Engineer: A binder for this site on nucleoside-triphosphatase THEP1, from Pseudomonadota, has to cover small and greasy side chains on a helical surface while accommodating charges of both signs nearby.

The target sequence is: MTSHPLLAAIRFDAGDIDSFLAEVAARLDASGLRIRGALQSRGAASGECHCADMDLTTLGSGKTFRISQPLGAGSRGCRLHPGALADCAAFIEGELRAGADLLILNRFGRGESEGRGFRDLIASAISLGVPVLTAVRPTYAEGWRMFGGDAACDLPMETRAVVDWALQSQEARDAA

The starting minibinder, 70 residues long, is: NRIVRTFREYLDRLAGDRRFSQREKRPFLKILLSVFQDFFGQLAQAVPVSDEAYRGFRELVAAFRADIAQ

This is the structural model for those sequences.
């Protein structure tokens, strides 16, 4: 009997992965699933801001965490706010423990490949038997492969394929 | 040690999950063990780690490996 992989990454090189995952989440939520996780969003639609607002918005409660911080007066650059990222992860962890059917994280990137970032959150979801969906660019595909091993599968950036995987993951959990 | 307590909880929850067979759990137990070893290793590089903390680390690695071997 083949087991259904409960850990998946969408392989993508271009396109708006956050909008794509928002559509997937909305369809699965409409199916009655409790979707948790975070997608990147942007602040005001001002074209004048040089420091791109790096916000994460949670899929459960819609809470927004600013994960970028300015480099200082006179600087137009931003850097990651590690405390805010940790706060976001802790908040989502609480939502997982309260009940979840799927965890969606907008990407598995450099931090995750290097043993940081949302790896703790993914580990928590695994411990709860909650399927995990993320996305990975070609640059970090090897890190994803090493992390997931035999537990993971890759998906195309296609709505039906991803939704089918997510629904099949629920059937695999319910077969117990 | 907080890392040890956290991953003990993760092990106990996954091992006790009746929705999945041991065969289905095994690849996920391996992921959890790998993440635990990475985090503990990072801690040991950043700060002195007591003998008690190393003992807890070794005991939990053994518990993970025992469950994986089932």
């Amino acid at each position: 009997m083949t087991s259904h992989p409960l850990l998946a990454a969408i392989r993508f090189d271009a396109g708006d992965i956050d909008s794509f995952l928002a559509e997937v989440a909305a369809r699965l939520d409409a199916s009655g699933l409790r979707i948790r996780g975070a997608l990147q969003s942007r602040g005001a639609a001002s074209g004048e801001c040089h420091c791109a607002d790096m916000d994460l918005t949670t899929l459960g409660s819609g809470k927004t965490f600013r994960i970028s911080q300015p480099l200082g007066a006179g600087s137009r650059g931003c850097r990651l706010h590690p405390g805010a990222l940790a706060d976001c992860a802790a908040f989502i962890e609480g939502e997982l423990r309260a009940g979840a059917d799927l965890l969606i994280l907008n990407r598995f990137g450099r931090g995750e490949s290097e043993g940081r970032g949302f790896r703790d959150l993914i580990a928590s979801a695994i411990s709860l038997g909650v399927p995990v969906l993320t996305a990975v660019r070609p640059t970090y595909a090897e890190g994803w492969r090493m992390f997931g091993g035999d537990a993971a599968c890759d998906l195309p950036m296609e709505t039906r394929a991803v939704v089918d995987w997510a629904l099949q993951s629920q059937e695999a959990r319910d077969a117990a | 040690n907080r890392i040890v307590r956290t991953f003990r909880e993760y092990l106990d929850r996954l091992a006790g999950d009746r929705r999945f067979s041991q065969r289905e759990k095994r690849p996920f137990l391996k992921i959890l063990l790998s993440v635990f070893q990475d985090f503990f290793g990072q801690l040991a590089q950043a700060v002195p780690v007591s003998d008690e903390a190393y003992r807890g680390f070794r005991e939990l690695v053994a518990a993970f490996r025992a469950d994986i071997a089932q």

Analyst: The structures and binding effects here, however plausible, are all computed rather than measured. Each design is built on the best so far, the incumbent, and judged against it.

Engineer: Binder D38, in helix 2, forms a salt bridge with target R119. Which is predicted to bind more tightly, D38M or the incumbent?

Analyst: The incumbent. The variant has no reliable pose, but methionine is neutral, so losing the charge pair is the likely cost.

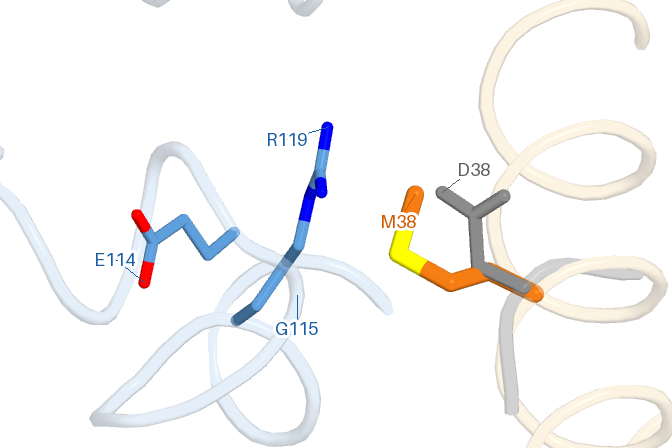
D38M near target E114, G115 and R119, with the old side chain gray, the new one orange and target residues blue. In every panel, a dashed line is a polar contact in that particular model; the text goes by what most predictions agree on, which may be fewer bonds.

Engineer: D38Y puts an aromatic ring in place of that same aspartate. True or false: predicted binding changes very little.

Analyst: False; it deteriorates. The binder's placement is uncertain, though tyrosine, like methionine, offers target R119 no negative charge.

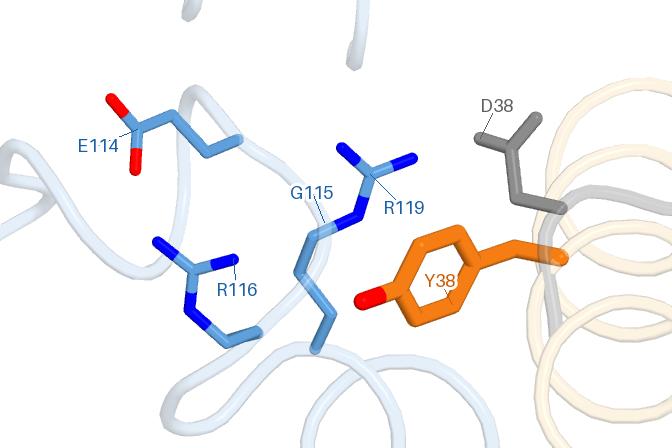
D38Y with target E114, G115, R116 and R119.

Engineer: Binder R19, in a loop, hydrogen-bonds to the backbone of target L128 and rests against A176 and the similarly charged R173. Does R19P enhance predicted binding?

Analyst: No, it is greatly diminished, and no dependable pose emerges. Proline cannot donate that hydrogen bond and may also distort the loop.

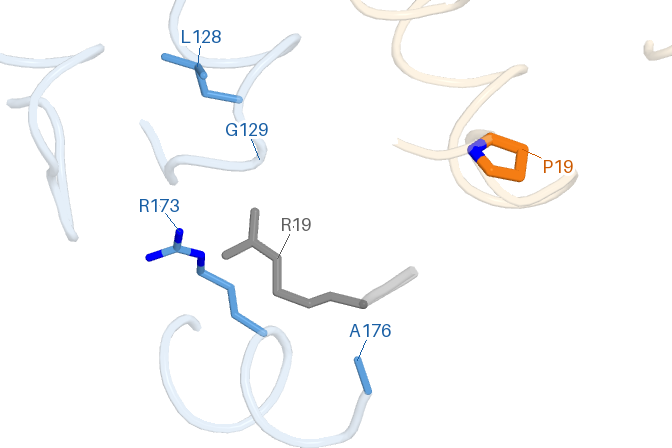
R19P laid onto the earlier design's pose, with target L128, G129, R173 and A176.

Engineer: Binder L32, in helix 2, sits against target A123, I126 and S127. Sort L32W by prediction: stronger binder, weaker binder or no change.

Analyst: Much weaker binder. Its contacts are unresolved, but tryptophan is probably too bulky to fit against the target helix.

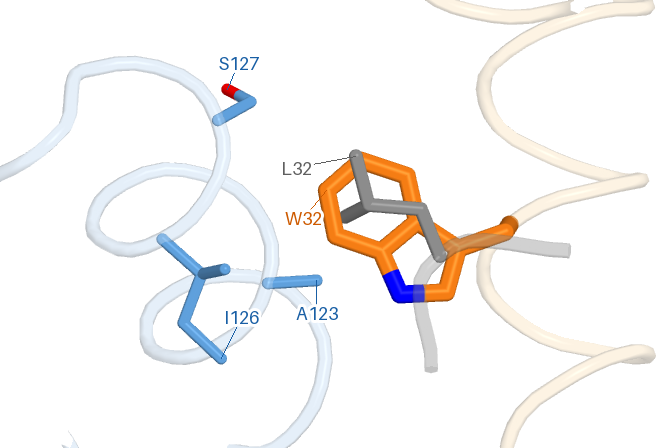
L32W with target A123, I126 and S127.

Engineer: R19Y/I31Y/D38Q changes binder R19 and D38 along with I31, which reaches from helix 2 to target I126, F147 and G148. Which should bind more tightly, this design or the incumbent?

Analyst: The incumbent, by a wide predicted margin. The variant cannot be placed with confidence. Losing the salt bridge may contribute, but the three effects are inseparable.

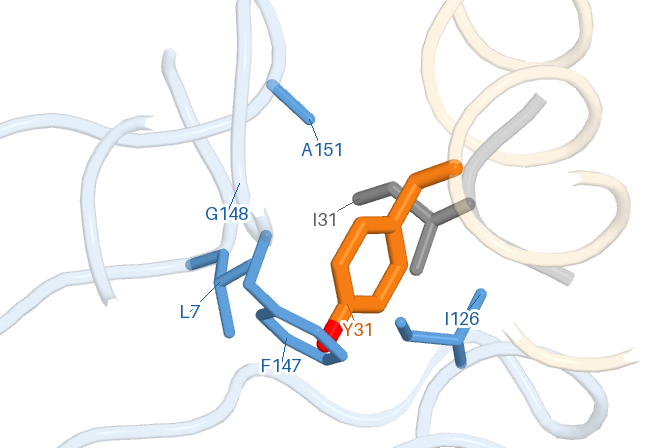
I31Y laid onto the earlier design's pose, near target I126, F147 and G148.

Engineer: Binder F20, in the loop, touches target L6 and R173. True or false: F20W changes modelled binding very little.

Analyst: False; it improves, and this becomes the incumbent. W20 keeps both contacts and adds target A172, so the larger ring plausibly buries more surface.

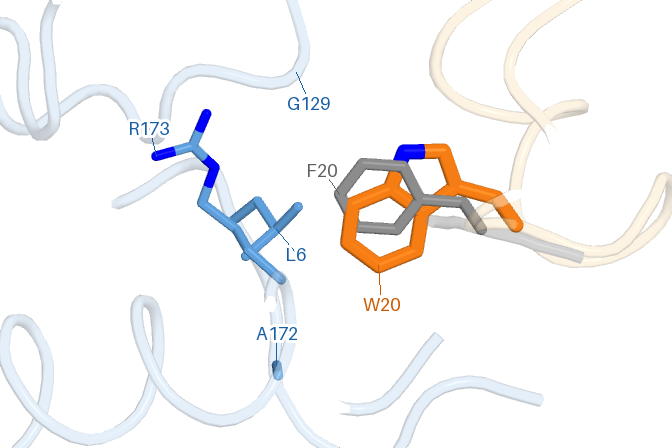
F20W with target L6, G129, A172 and R173.

Engineer: Binder Y10, in helix 1, lies against target A123, S124 and S127. Is predicted binding enhanced by Y10R?

Analyst: Yes, greatly, and the swap carries forward. R10 forms salt bridges with target E93 and D120 while still touching both serines. Pairing with those acids probably explains the gain. Meanwhile, binder W20 loses target L6 and picks up G129.

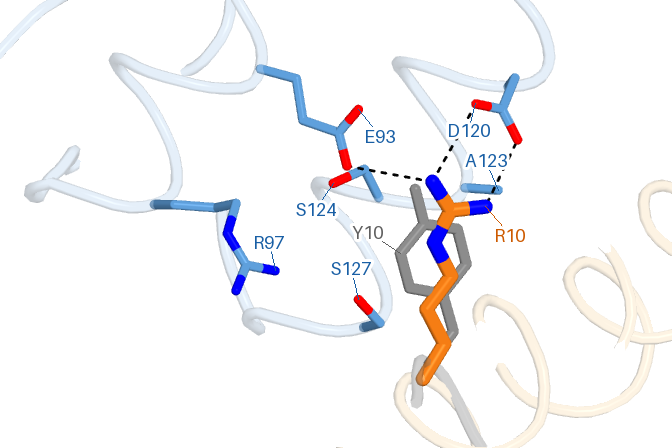
Y10R near target E93, D120, S124 and S127.

Engineer: R10N replaces that bridging arginine with a short amide. Is the prediction stronger, weaker or unchanged binding?

Analyst: Far weaker. N10 touches and hydrogen-bonds to target S127, but both salt bridges vanish. Polarity alone apparently cannot replace reach and positive charge.

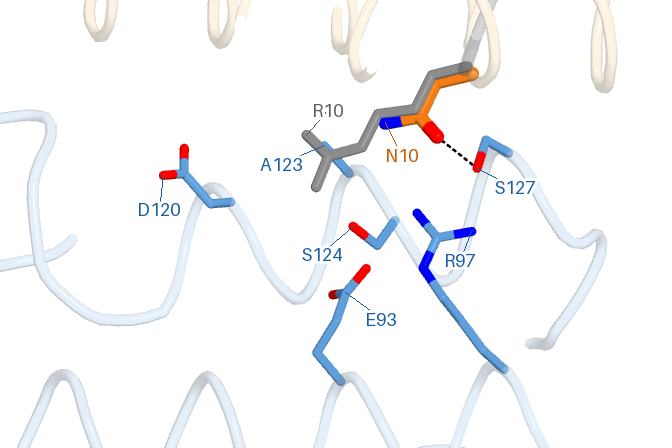
R10N near target E93, D120 and S127.

Engineer: Consider W20F/F28L/D67A. Binder W20 touches target G129, binder F28 in helix 2 meets target L6, I126 and A151, and binder D67 in helix 3 has no steady contact. Which is predicted to bind more tightly, variant or incumbent?

Analyst: The variant, which takes over with all three swaps. The restored F20 touches target L6 and G129, L28 keeps the same three partners, and A67 has no steady contact either. Regaining L6 may help, but no single swap can take the credit.

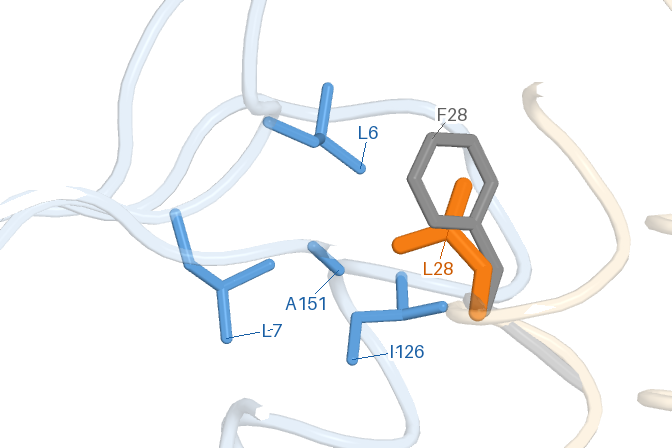
F28L with target L6, L7, I126 and A151.

Engineer: Binder R18, in the loop, only grazes target A176. True or false: R18P changes predicted binding very little.

Analyst: True, so the incumbent stays. Proline grazes the same residue, which suggests this side chain contributes little.

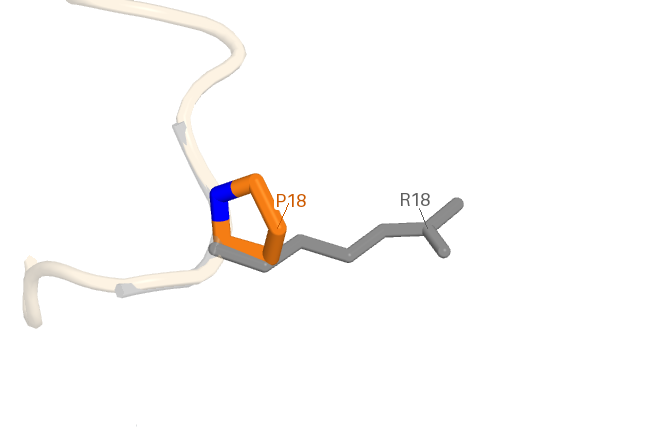
R18P, with no target residue close enough to draw.

Engineer: R10D/R13E/L14E puts three acids on helix 1. Binder R10 bridges to target E93 and D120, R13 leans on target S127 and L128, and L14 brushes target I126 and S127. Is predicted binding enhanced?

Analyst: No, sharply diminished, with no trustworthy pose. A likely reason is that attraction to the target's acids turns into repulsion.

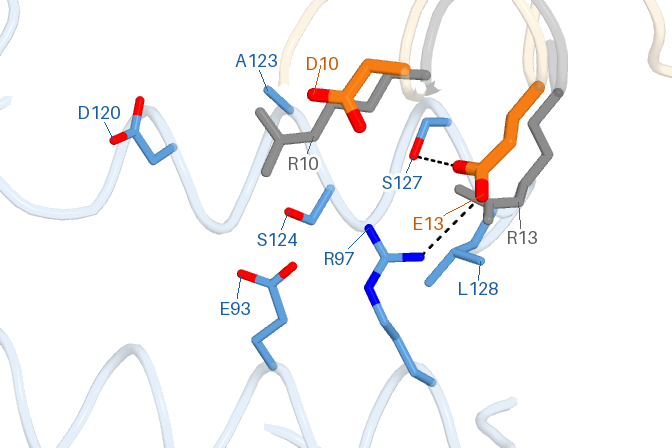
R10D and R13E near target E93, D120, S127 and L128.

Engineer: R18M returns to the loop residue that skims target A176. Which bin is predicted: stronger, weaker or no change?

Analyst: No change, and the swap is not kept. Methionine also just skims A176, consistent with a tolerant position at the rim.

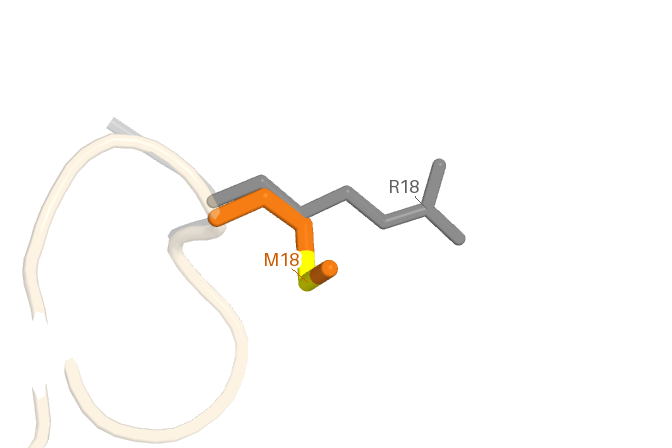
R18M, with no target residue within drawing distance.

Engineer: R23W/P27Y/L32Q alters helix 2. Binder R23 hydrogen-bonds to the backbone of target M1, P27 rests on target D150 and A151, and L32 on target A123 and I126. Which do the predictions favor, this or the incumbent?

Analyst: The incumbent, by far. W23 hardly reaches target D150, Y27 hydrogen-bonds to it, and Q32 bonds to the backbone of target A123 but loses I126. Binder L14, S34 and V35 gain contacts, while L28 loses target A151. The new polar contacts may not repay the lost nonpolar packing, though the swaps are not isolated.

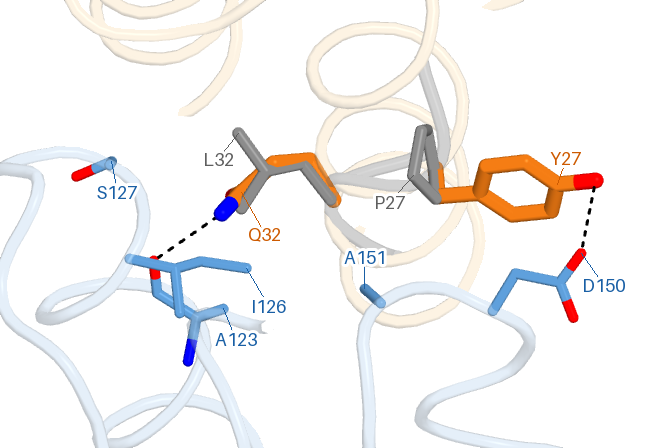
L32Q and P27Y with target A123, I126, S127, D150 and A151.

Engineer: In L14F/E24Q/L32F, binder L14 starts out brushing target I126 and S127, E24 in helix 2 brushing target S3 and H4, and L32 covering target A123 and I126. True or false: computed binding changes very little.

Analyst: False; it deteriorates badly. Both new rings reach target S127, and F32 keeps the leucine's partners, but binder R13 loses target S127 and binder L28 loses target L6. The added bulk may push neighbors out of place.

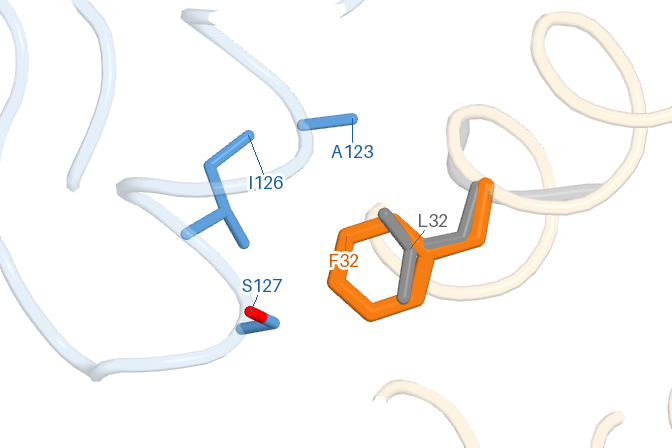
L32F with target A123, I126 and S127.

Engineer: Binder D17, in the loop, grazes target G129. In helix 2, L28 nestles against target L6, I126 and A151, and Q42 hydrogen-bonds to the backbone of target G115. Does D17T/L28W/Q42A enhance expected binding?

Analyst: No, it is much diminished. W28 keeps its partners, but T17 and A42 make no steady contact. Binder R19 shifts its backbone bond from target L128 to R173, F20 loses target G129, and R13 trades packing for a hydrogen bond at target S127. That rearrangement or the lost G115 bond could be responsible.

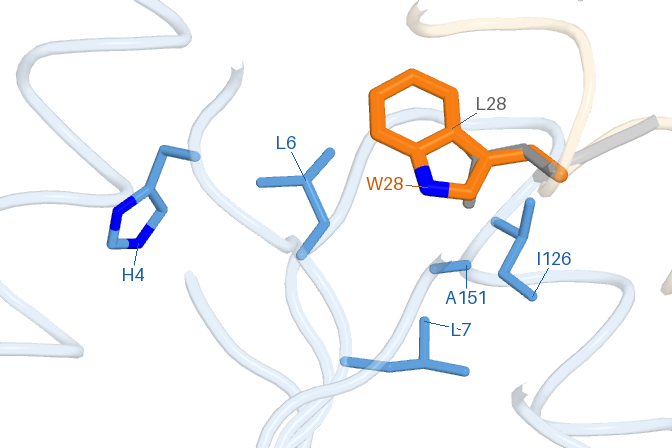
L28W with target H4, L6, L7, I126 and A151.

Engineer: E24P/I31A/L32I changes binder E24, lightly touching target S3 and H4, plus I31 and L32, which together cover target A123, I126, F147 and G148. Is it a predicted stronger binder, weaker binder or neither?

Analyst: Far weaker, and its position on the target is uncertain. Alanine may leave a cavity, while proline and the beta-branched isoleucine could disturb the helix or its fit.

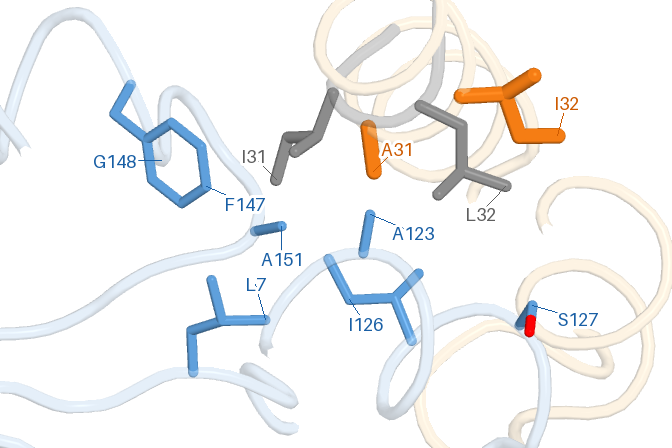
I31A and L32I laid onto the earlier design's pose, near target A123, I126, F147 and G148.

Engineer: Take R18V/R19W/E24Y. Binder R18 skims target A176, R19 touches it and bonds to the backbone of target L128, and E24 brushes target S3 and H4. Which is modelled as tighter, variant or incumbent?

Analyst: The incumbent, by a large margin. Y24 settles against target S3, H4 and L6, bonding to the H4 backbone, and binder F20 gains target R173. However, V18 has no steady contact and W19 keeps only target A176. The lost L128 bond is a plausible cause, since every design replacing R19 fares much worse.

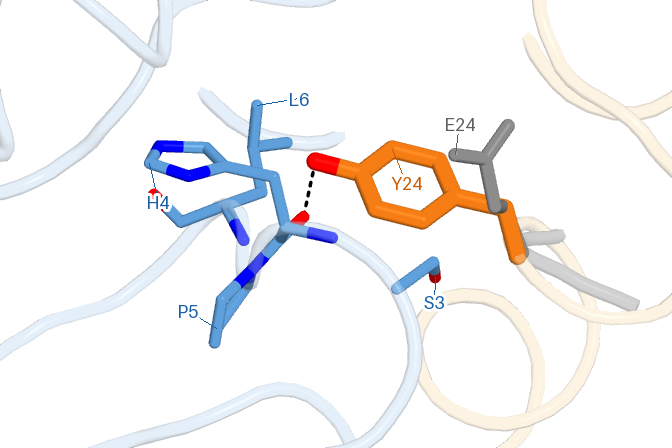
E24Y with target S3, H4, P5 and L6.

Engineer: Which design comes out best overall?

Analyst: The one carrying Y10R/F28L/D67A, with position 20 back to phenylalanine. It is predicted to bind far better than the start, and its modelled interface is confident.

Its sequence is: NRIVRTFRERLDRLAGDRRFSQREKRPLLKILLSVFQDFFGQLAQAVPVSDEAYRGFRELVAAFRAAIAQ

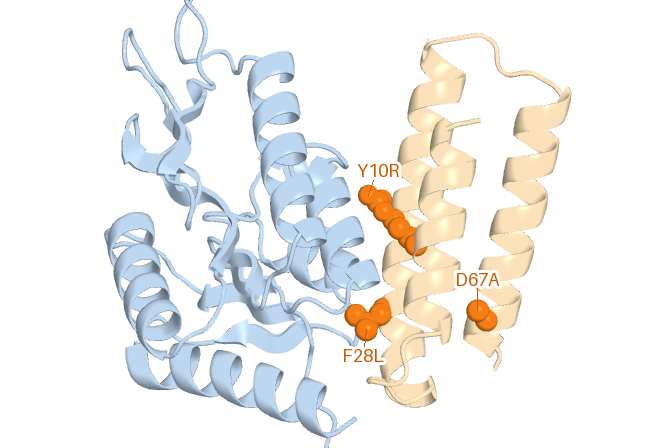
The whole final complex, with the target pale blue, the binder pale orange and side chains that differ from the start as orange spheres.

Engineer: What does this target want from a binder?

Analyst: The predictions favor a close-fitting nonpolar center ringed by polar anchors. Binder L28, I31, L32 and V35 cover the target patch formed by L6, A123, I126, F147, G148 and A151, with an aromatic ring at binder position 20 alongside.

The clearest anchor is arginine at binder position 10, reaching target E93 and D120. The predictions also favor aspartate at 38, facing target R119, and arginine at 19, bonding to the backbone of target L128. Binder R23 and Q42 make further backbone bonds, though their individual worth is untested, while position 18 tolerates proline or methionine.

They disfavor neutralizing binder position 10 or 38, proline at 19 and tryptophan at 32. On the less direct evidence of combined swaps, they also argue against an acidic face on helix 1 and against changing the size, shape or polarity of I31 and L32.